Designing a minibinder against a Desulfobulbaceae methyltransferase

The target is methylated-DNA--protein-cysteine methyltransferase from Desulfobulbaceae, a DNA repair protein that moves a methyl group from a damaged base onto one of its own cysteines. The site consists of a helical stretch late in the sequence and two neighbouring loops.

Target sequence: MLSTTVLSTSLGQFTLQADTTGLCGLLFPDEAASPVSTSPVDITTHPLLMETGRQLLAYLDGRLHTFDLPLSIHGTPFQQQVWMQLCAIPYGHTMTYGQLAERIGNRNKARAVGGAAHANPLGIIIPCHRLIGAKGRLTGFGGGLPMKQTLLNLEQRFLFSGTGKKGCPKAEATS

Starting design, an 81-residue minibinder: QDLTIDADEFLEYIENDGDDPFAGITSAEEWRRRARALAEALRARGIEAEAPDYITLTFRRKGEWYFFPLPPALIEAYRSQ

The predicted pose of the binder on its target:
């Protein structure tokens, strides 16, 4: 049973999903509904989904560069290795599929890296949008290529030109 | 002069085995000028292209989008200034 809620943002309605151990799904506005059994909740009654919503809104405003949320994700060892490497790509940076494949020990696995990135259940939070094709080519993304371009441009904008500080990586969401 | 990237040479790089036209750029300001000039040259050829905040280059060619951010090494150099 997954608790689910819809979050309205400047980029449309995202669907957030949590189980008893953590955040397990983020659906983009254009993403098809999963056949997984879900129980809709009011976001104000679910502390984790409410905190996820606050962090996501802060990220979209350029005020948050790093998410700090308990995650409940499931995948093969290879998928989890890819997702871990995606999380290591700094805000405002990109990496090619081949470069990431090389980091996990085999450059010949760039296509398999792409498949694992596509299976990412928590887009944005696990930043698969930061993974791009050779020579700048934007390829496959669960939220659609316009959304991928929007997220990449947003990170560039708030890295250098925001009215706040110059996108310092130490700017954080701790309490 | 030598900071300008020819649009035809850039498209050759994108589509074939041409040399990386951004190789050897050592400053973020040089990058921004080249990205903006390249976006204008691409638009003059009817290619949908933008250089928002003049630190990225994005364009659409043959139905595909391309994205060229400020390279990581130049991000670090720019932030140190």
């Amino acid at each position: 049973m997954l608790s689910t809620t819809v979050l309205s943002t400047s980029l449309g309605q995202f669907t957030l999903q949590a189980d008893t151990t953590g955040l397990c799904g983020l659906l983009f506005p254009d993403e098809a509904a999963s056949p997984v059994s879900t129980s809709p909740v009011d976001i104000t009654t679910h502390p984790l989904l409410m905190e996820t919503g606050r962090q996501l809104l802060a990220y979209l405003d350029g005020r948050l560069h790093t998410f700090d949320l308990p995650l409940s994700i499931h995948g093969t060892p290879f998928q989890q290795q890819v997702w871990m490497q995606l999380c290591a790509i700094p805000y405002g940076h990109t990496m090619t599929y081949g470069q990431l494949a090389e980091r996990i020990g085999n450059r010949n696995k760039a296509r398999a890296v792409g498949g694992a990135a596509h299976a990412n259940p928590l887009g944005i939070i696990i930043p698969c949008h930061r993974l791009i094709g050779a020579k700048g080519r934007l390829t496959g993304f669960g939220g659609g290529l316009p959304m991928k371009q929007t997220l990449l441009n947003l990170e560039q904008r708030f890295l250098f030109s925001g009215t706040g500080k110059k996108g310092c990586p130490k700017a954080e969401a701790t309490s | 002069q030598d900071l300008t990237i020819d649009a035809d040479e850039f498209l050759e790089y994108i589509e074939n085995d041409g040399d990386d036209p951004f190789a050897g750029i050592t400053s973020a300001e040089e990058w921004r000028r080249r990205a903006r000039a390249l976006a204008e040259a691409l638009r003059a050829r009817g290619i949908e292209a933008e250089a928002p905040d003049y630190i990225t280059l994005t364009f659409r060619r043959k139905g595909e989008w391309y994205f060229f951010p400020l390279p990581p090494a130049l991000i670090e150099a720019y932030r140190s200034q």

All structures and outcomes here are computed rather than measured. Every residue mentioned from position 90 upward is the target's, and the lower numbers are the binder's.

In the starting model, the binder's third strand runs along the target's K135 to L138 loop, with backbone hydrogen bonds from W65 to L138 and from F67 to G136. The binder's second strand meets the target's helical Q149 and Q156, and its third helix lies against H93, L159 and F160. This design is the first lead, and each candidate is made from, and compared with, the current lead.

The first candidate, W65L on the third strand, is predicted to be tolerated, with no real change. Leucine keeps tryptophan's backbone hydrogen bond to the target's L138 and its packing on L138 and Q149, so the large ring seems dispensable. The edit is not carried forward.

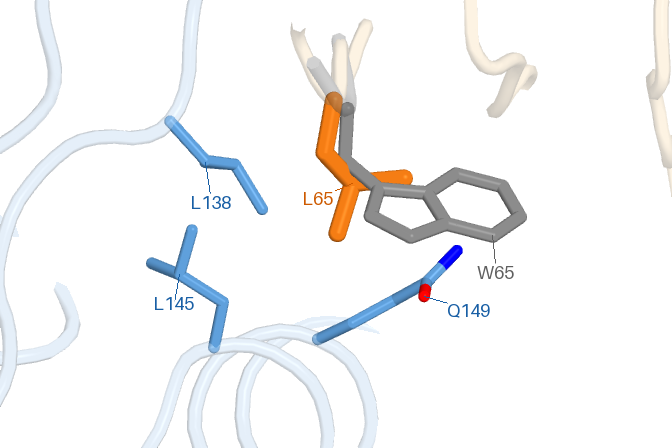
W65L beside target L138, L145 and Q149, with the old side chain gray, the new one orange and the target's residues blue. In every panel, a dashed line is a polar contact in that particular model; the description keeps to bonds found in a majority of the models.

L70P, in the loop after that strand, is expected to enhance affinity. Proline packs on the target's F160 as leucine did, but the following helix settles differently: I75 trades L159 for G92, Y78 picks up L159, and R79 reaches P90. Proline restricts the backbone, and may hold the loop in a shape that seats this helix well. This candidate becomes the current lead.

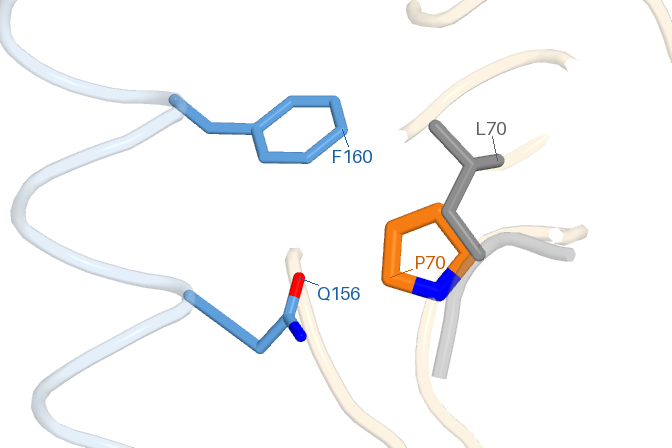
L70P with target Q156 and F160.

Y66M/F67L/Y78Q is predicted to weaken binding greatly. On the third strand, M66 keeps the target's R137 but loses tyrosine's contact with G136, while L67 retains the bond to G136 and the packing on L138 and L152. In the third helix, Q78 still meets L159 and F160 but not T163. Replacing these aromatic rings probably thins the packing, though no single edit can be blamed. The lead stands.

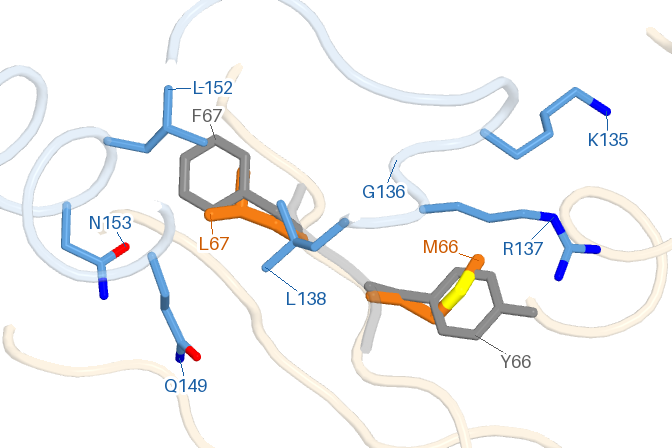
F67L and Y66M near target K135 to L138, Q149, L152 and N153.

R79W, in the third helix, is expected to hurt and is set aside. Arginine packs on the target's P90, H93 and L159 and hydrogen bonds to the backbone of Y91. Tryptophan instead bonds to the backbone of L159 and packs on L159 and F160, while I75 loses G92 and F160. A long, flexible side chain appears better suited to reaching the P90 loop.

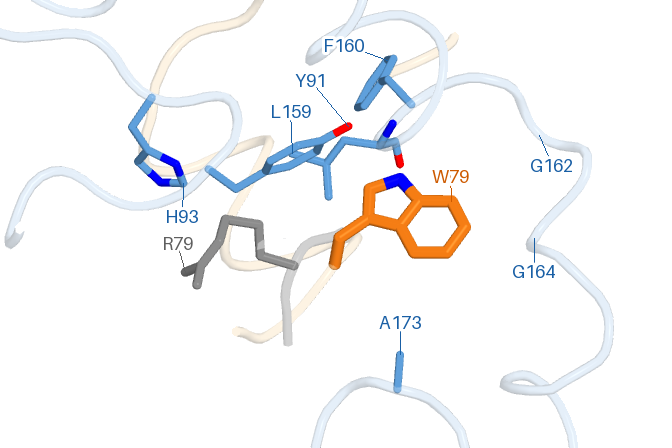
R79W among target residues including Y91, H93, L159 and F160.

With W65Y, affinity is expected to fall, so the edit is dropped. Tyrosine keeps the backbone bond and packing at the target's L138 but moves from Q149 toward L145 and P146. Elsewhere, I55 loses Q156, F68 loses G136, and T56 switches its hydrogen bond from N153 to Q156. Perhaps accommodating this particular ring nudges the binder's strands out of place.

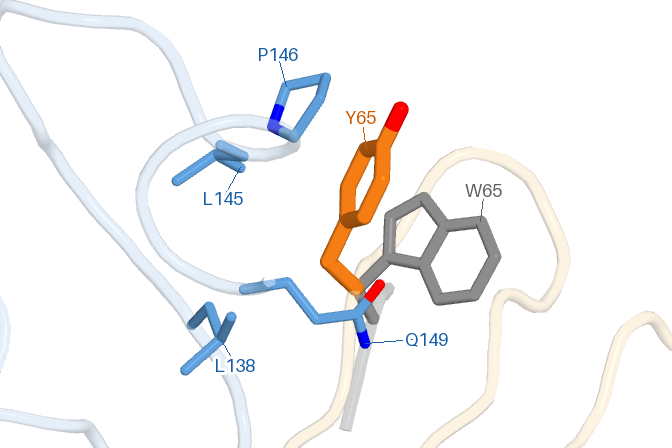
W65Y with target L138, L145, P146 and Q149.

P52A/Y54G/W65L is predicted to strengthen binding greatly. L65 reproduces tryptophan's contacts, position 52 on the first strand still only grazes the target's N153, and loop position 54 has no lasting contact before or after. Between them, however, D53 now packs on the target's R157. R79 also trades H93 for Y91, and T56 lets go of N153 and Q156. Smaller, more flexible neighbours may let the acidic D53 approach the basic R157. W65L alone made little difference earlier, which points toward the other edits or the combination without isolating either. All three are carried forward in the new lead.

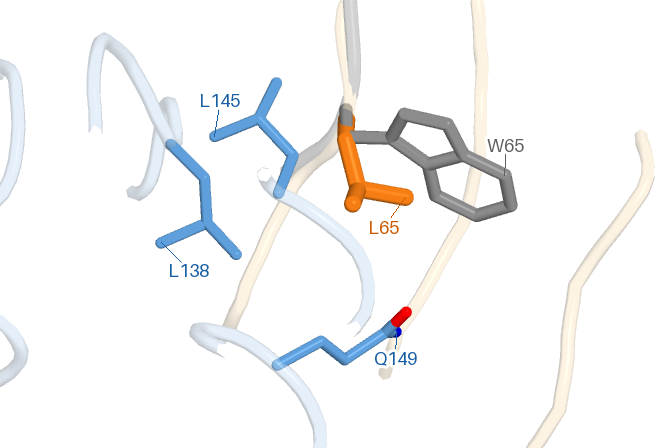
W65L against target L138, L145 and Q149.

P69K, in the loop after the third strand, is predicted to be damaging. Proline packs on the target's Q156; lysine keeps that and adds H93 and T94, while T56 regains N153 and Q156. These added contacts do not explain the decline, which may come from losing proline's stiffness. Proline stays.

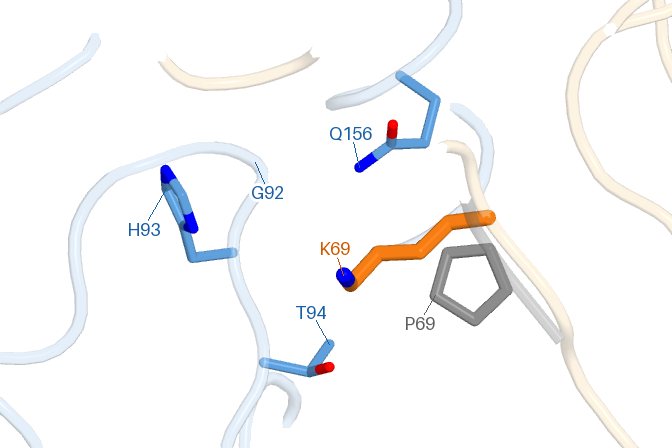
P69K with target G92, H93, T94 and Q156.

T56S on the second strand is expected neither to help nor to hurt. Both side chains merely brush the target's N153 and Q156, so threonine's methyl group seems to contribute little. F67 gains contact with N153, but the lead is unchanged.

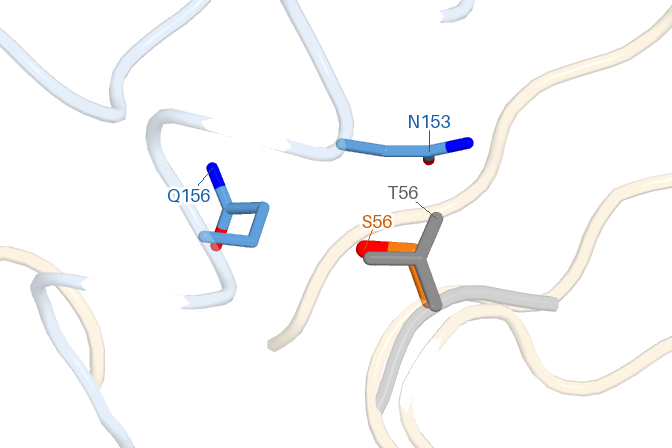
T56S beside target N153 and Q156.

For I14E/I75N/Y78I, the prediction is a sharp weakening of binding. Position 14, in the first helix, remains at the fringe of the target's K135. In the third helix, I75 had packed on G92, H93 and F160, whereas the polar N75 meets only L159. I78 loses tyrosine's hold on F160, and E76 loses its hydrogen bond to H93. The helix edits are the likelier cause, though they are not separated, and none of the three is kept.

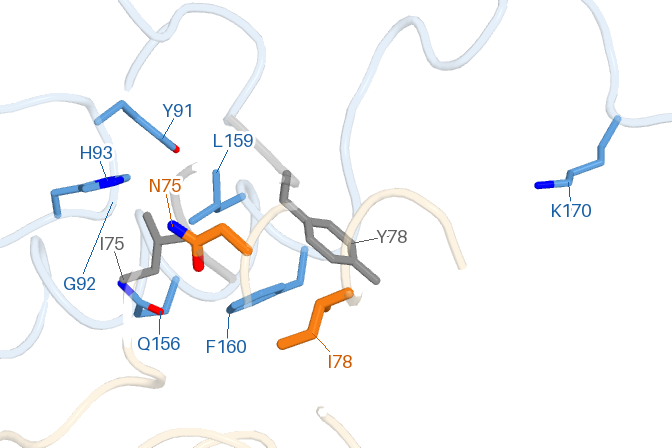
I75N and Y78I among target residues including G92, H93, L159 and F160.

S80A, near the end of the third helix, is expected to reduce affinity and is not adopted. Neither serine nor alanine makes a lasting target contact. The neighbouring R79 loses the target's Y91, but the contacts offer no clear explanation.

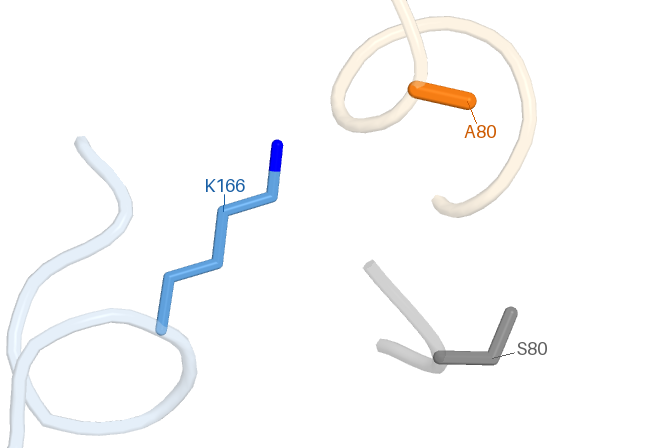
S80A near target K166, with the old binder laid onto the new pose.

E76L, in the same helix, is predicted to be severely damaging. Glutamate hydrogen bonds to the target's H93, which leucine's side chain cannot do, and leucine finds no other partner. I75 also loses G92, and P70 loses F160. The glutamate may fix the helix against the H93 loop, and it stays in the lead.

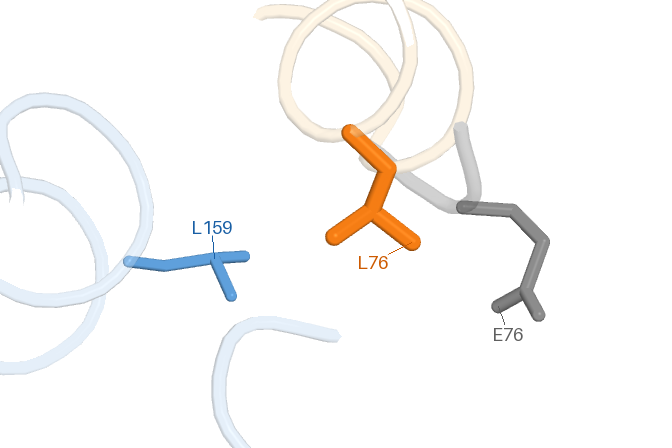
E76L near target L159, with the old binder laid onto the new pose.

I14L/T58D/R79Y is expected to hurt considerably. L14 remains marginal at the target's K135. On the second strand, D58 packs on Q149 and hydrogen bonds to N153, both of which threonine only brushed. Y79 leaves P90 and Y91 for L159 and G167, and I75 loses G92. That drift resembles R79W, making position 79 a suspect, though the edits come together. The lead holds.

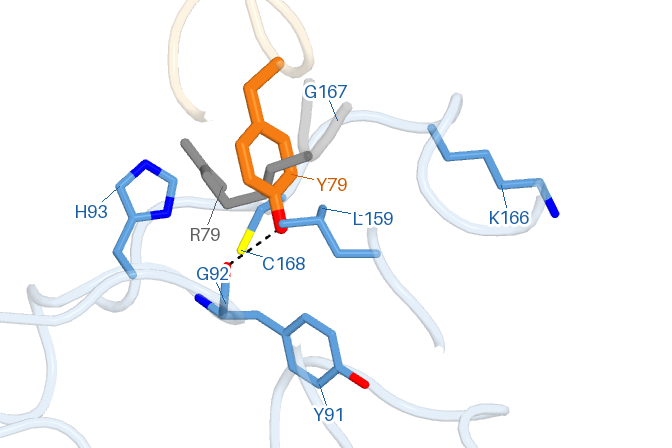
R79Y among target residues including Y91, H93, L159 and G167.

A large loss of affinity is expected from A28G/E76Y/Y78A. Both A28, in the second helix, and Y78 pack on the target's F160, and their smaller replacements lose it. Y76 gives up the H93 bond and only skims L159, F160 and G167, while R79 leaves P90 and Y91. Any of these losses could contribute, and the candidate is discarded.

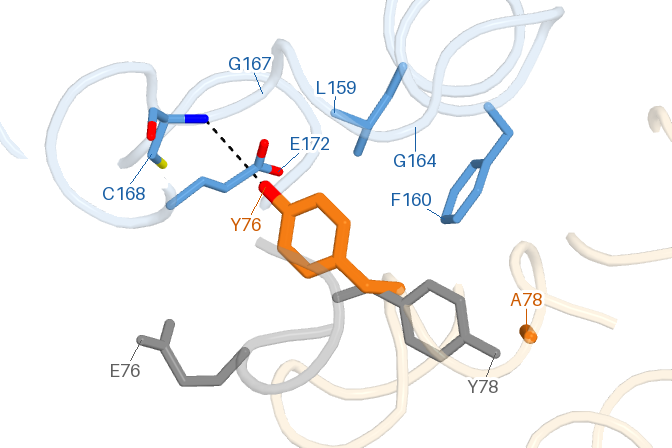
E76Y and Y78A near target residues including L159, F160 and G167, with the old binder laid onto the new pose.

Y78E on its own is predicted to weaken binding. Tyrosine packs on the target's F160, whereas glutamate hardly reaches it, and a carboxylate is a poor partner for that greasy ring. I75 also loses G92 and H93, and E76 loses its H93 bond, suggesting that tyrosine helps position the whole helix. Tyrosine is retained.

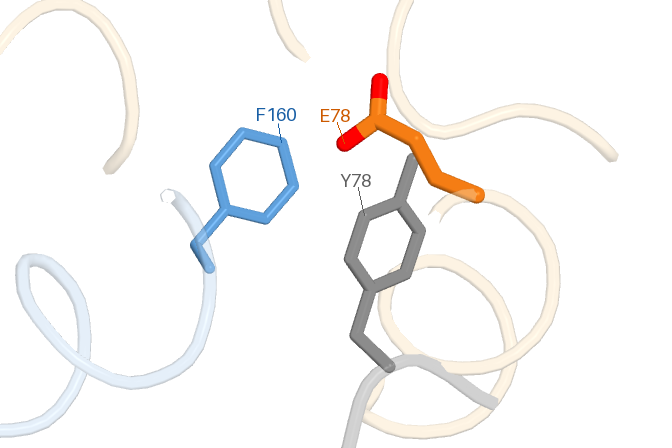
Y78E beside target F160, with the old binder laid onto the new pose.

F68L/P72L/E76Q is predicted to be strongly damaging. On the third strand, F68 covers the target's K135 and G136, which leucine scarcely meets. In the third helix, L72 loses proline's faint contact with H93, Q76 fails to keep the H93 bond, and R79 leaves P90 and Y91. Even the similarly sized glutamine does not reproduce glutamate's contact here, but its share of the loss is unknown. Nothing is carried forward.

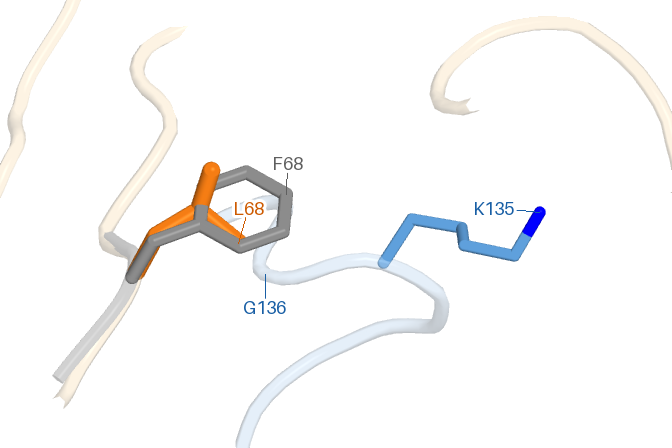
F68L with target K135 and G136.

E76Y alone is expected to reduce affinity sharply, leaving the lead in place. Tyrosine just grazes the target's H93 and L159 and loses glutamate's hydrogen bond, while I75 comes away from G92 and H93. Together with E76L, this suggests that bulk cannot replace the acidic group's interaction with histidine.

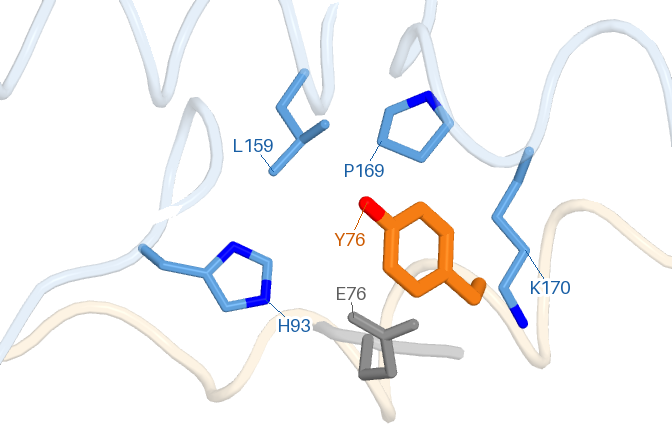
E76Y with target H93, L159, P169 and K170.

L65S is predicted to be tolerated, performing about as well as the lead without replacing it. Serine keeps the backbone bond and packing at the target's L138 but loses Q149, and R79 loses Y91. The backbone pairing apparently matters more here than side-chain size, although tyrosine shows that not every residue fits.

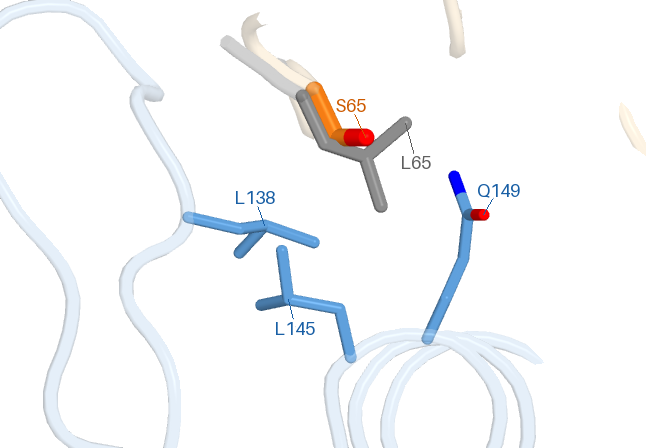
L65S beside target L138, L145 and Q149.

The best design overall is the starting sequence with P52A/Y54G/W65L/L70P. It is predicted to bind far more strongly than the start, and its interface is modelled with confidence.

Final design: QDLTIDADEFLEYIENDGDDPFAGITSAEEWRRRARALAEALRARGIEAEAADGITLTFRRKGELYFFPPPPALIEAYRSQ

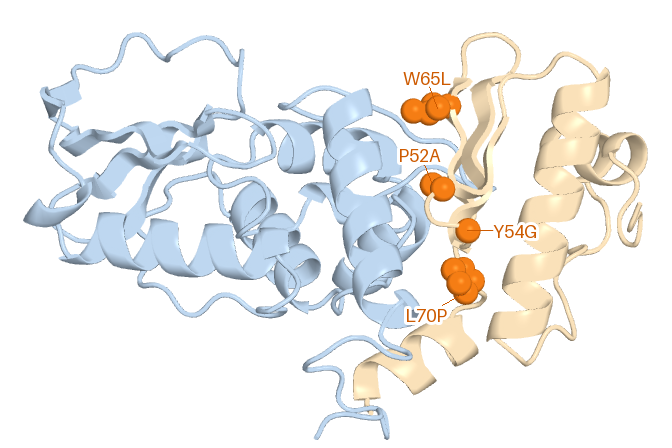
The whole final complex, with the target pale blue, the binder pale orange and the side chains that differ from the start as orange spheres.

Against this target, the predictions favor a binder strand that pairs with the backbone of G136 and L138 through positions 67 and 65. Tryptophan, leucine and serine all serve at 65. Aromatics at 66 to 68 cover the target's loop and reach L152, and seem worth keeping, though they were changed only alongside other edits. Prolines are favored at 69 and 70, against the target's Q156 and F160. In the final model, D53 forms a salt bridge with the target's R157, with small residues on either side of it.

The predictions also favor a nonpolar surround for the target's F160, supplied by the binder's A28, I55, P70, L74, I75 and Y78. Facing the target's P90 to H93 loop, they favor glutamate at 76 to hydrogen bond with H93 and arginine at 79 to reach P90 and Y91, with serine at 80 preferred for unclear reasons. They argue against leucine or tyrosine at 76, bulky aromatics at 79, an acid at 78, lysine at 69 and tyrosine at 65.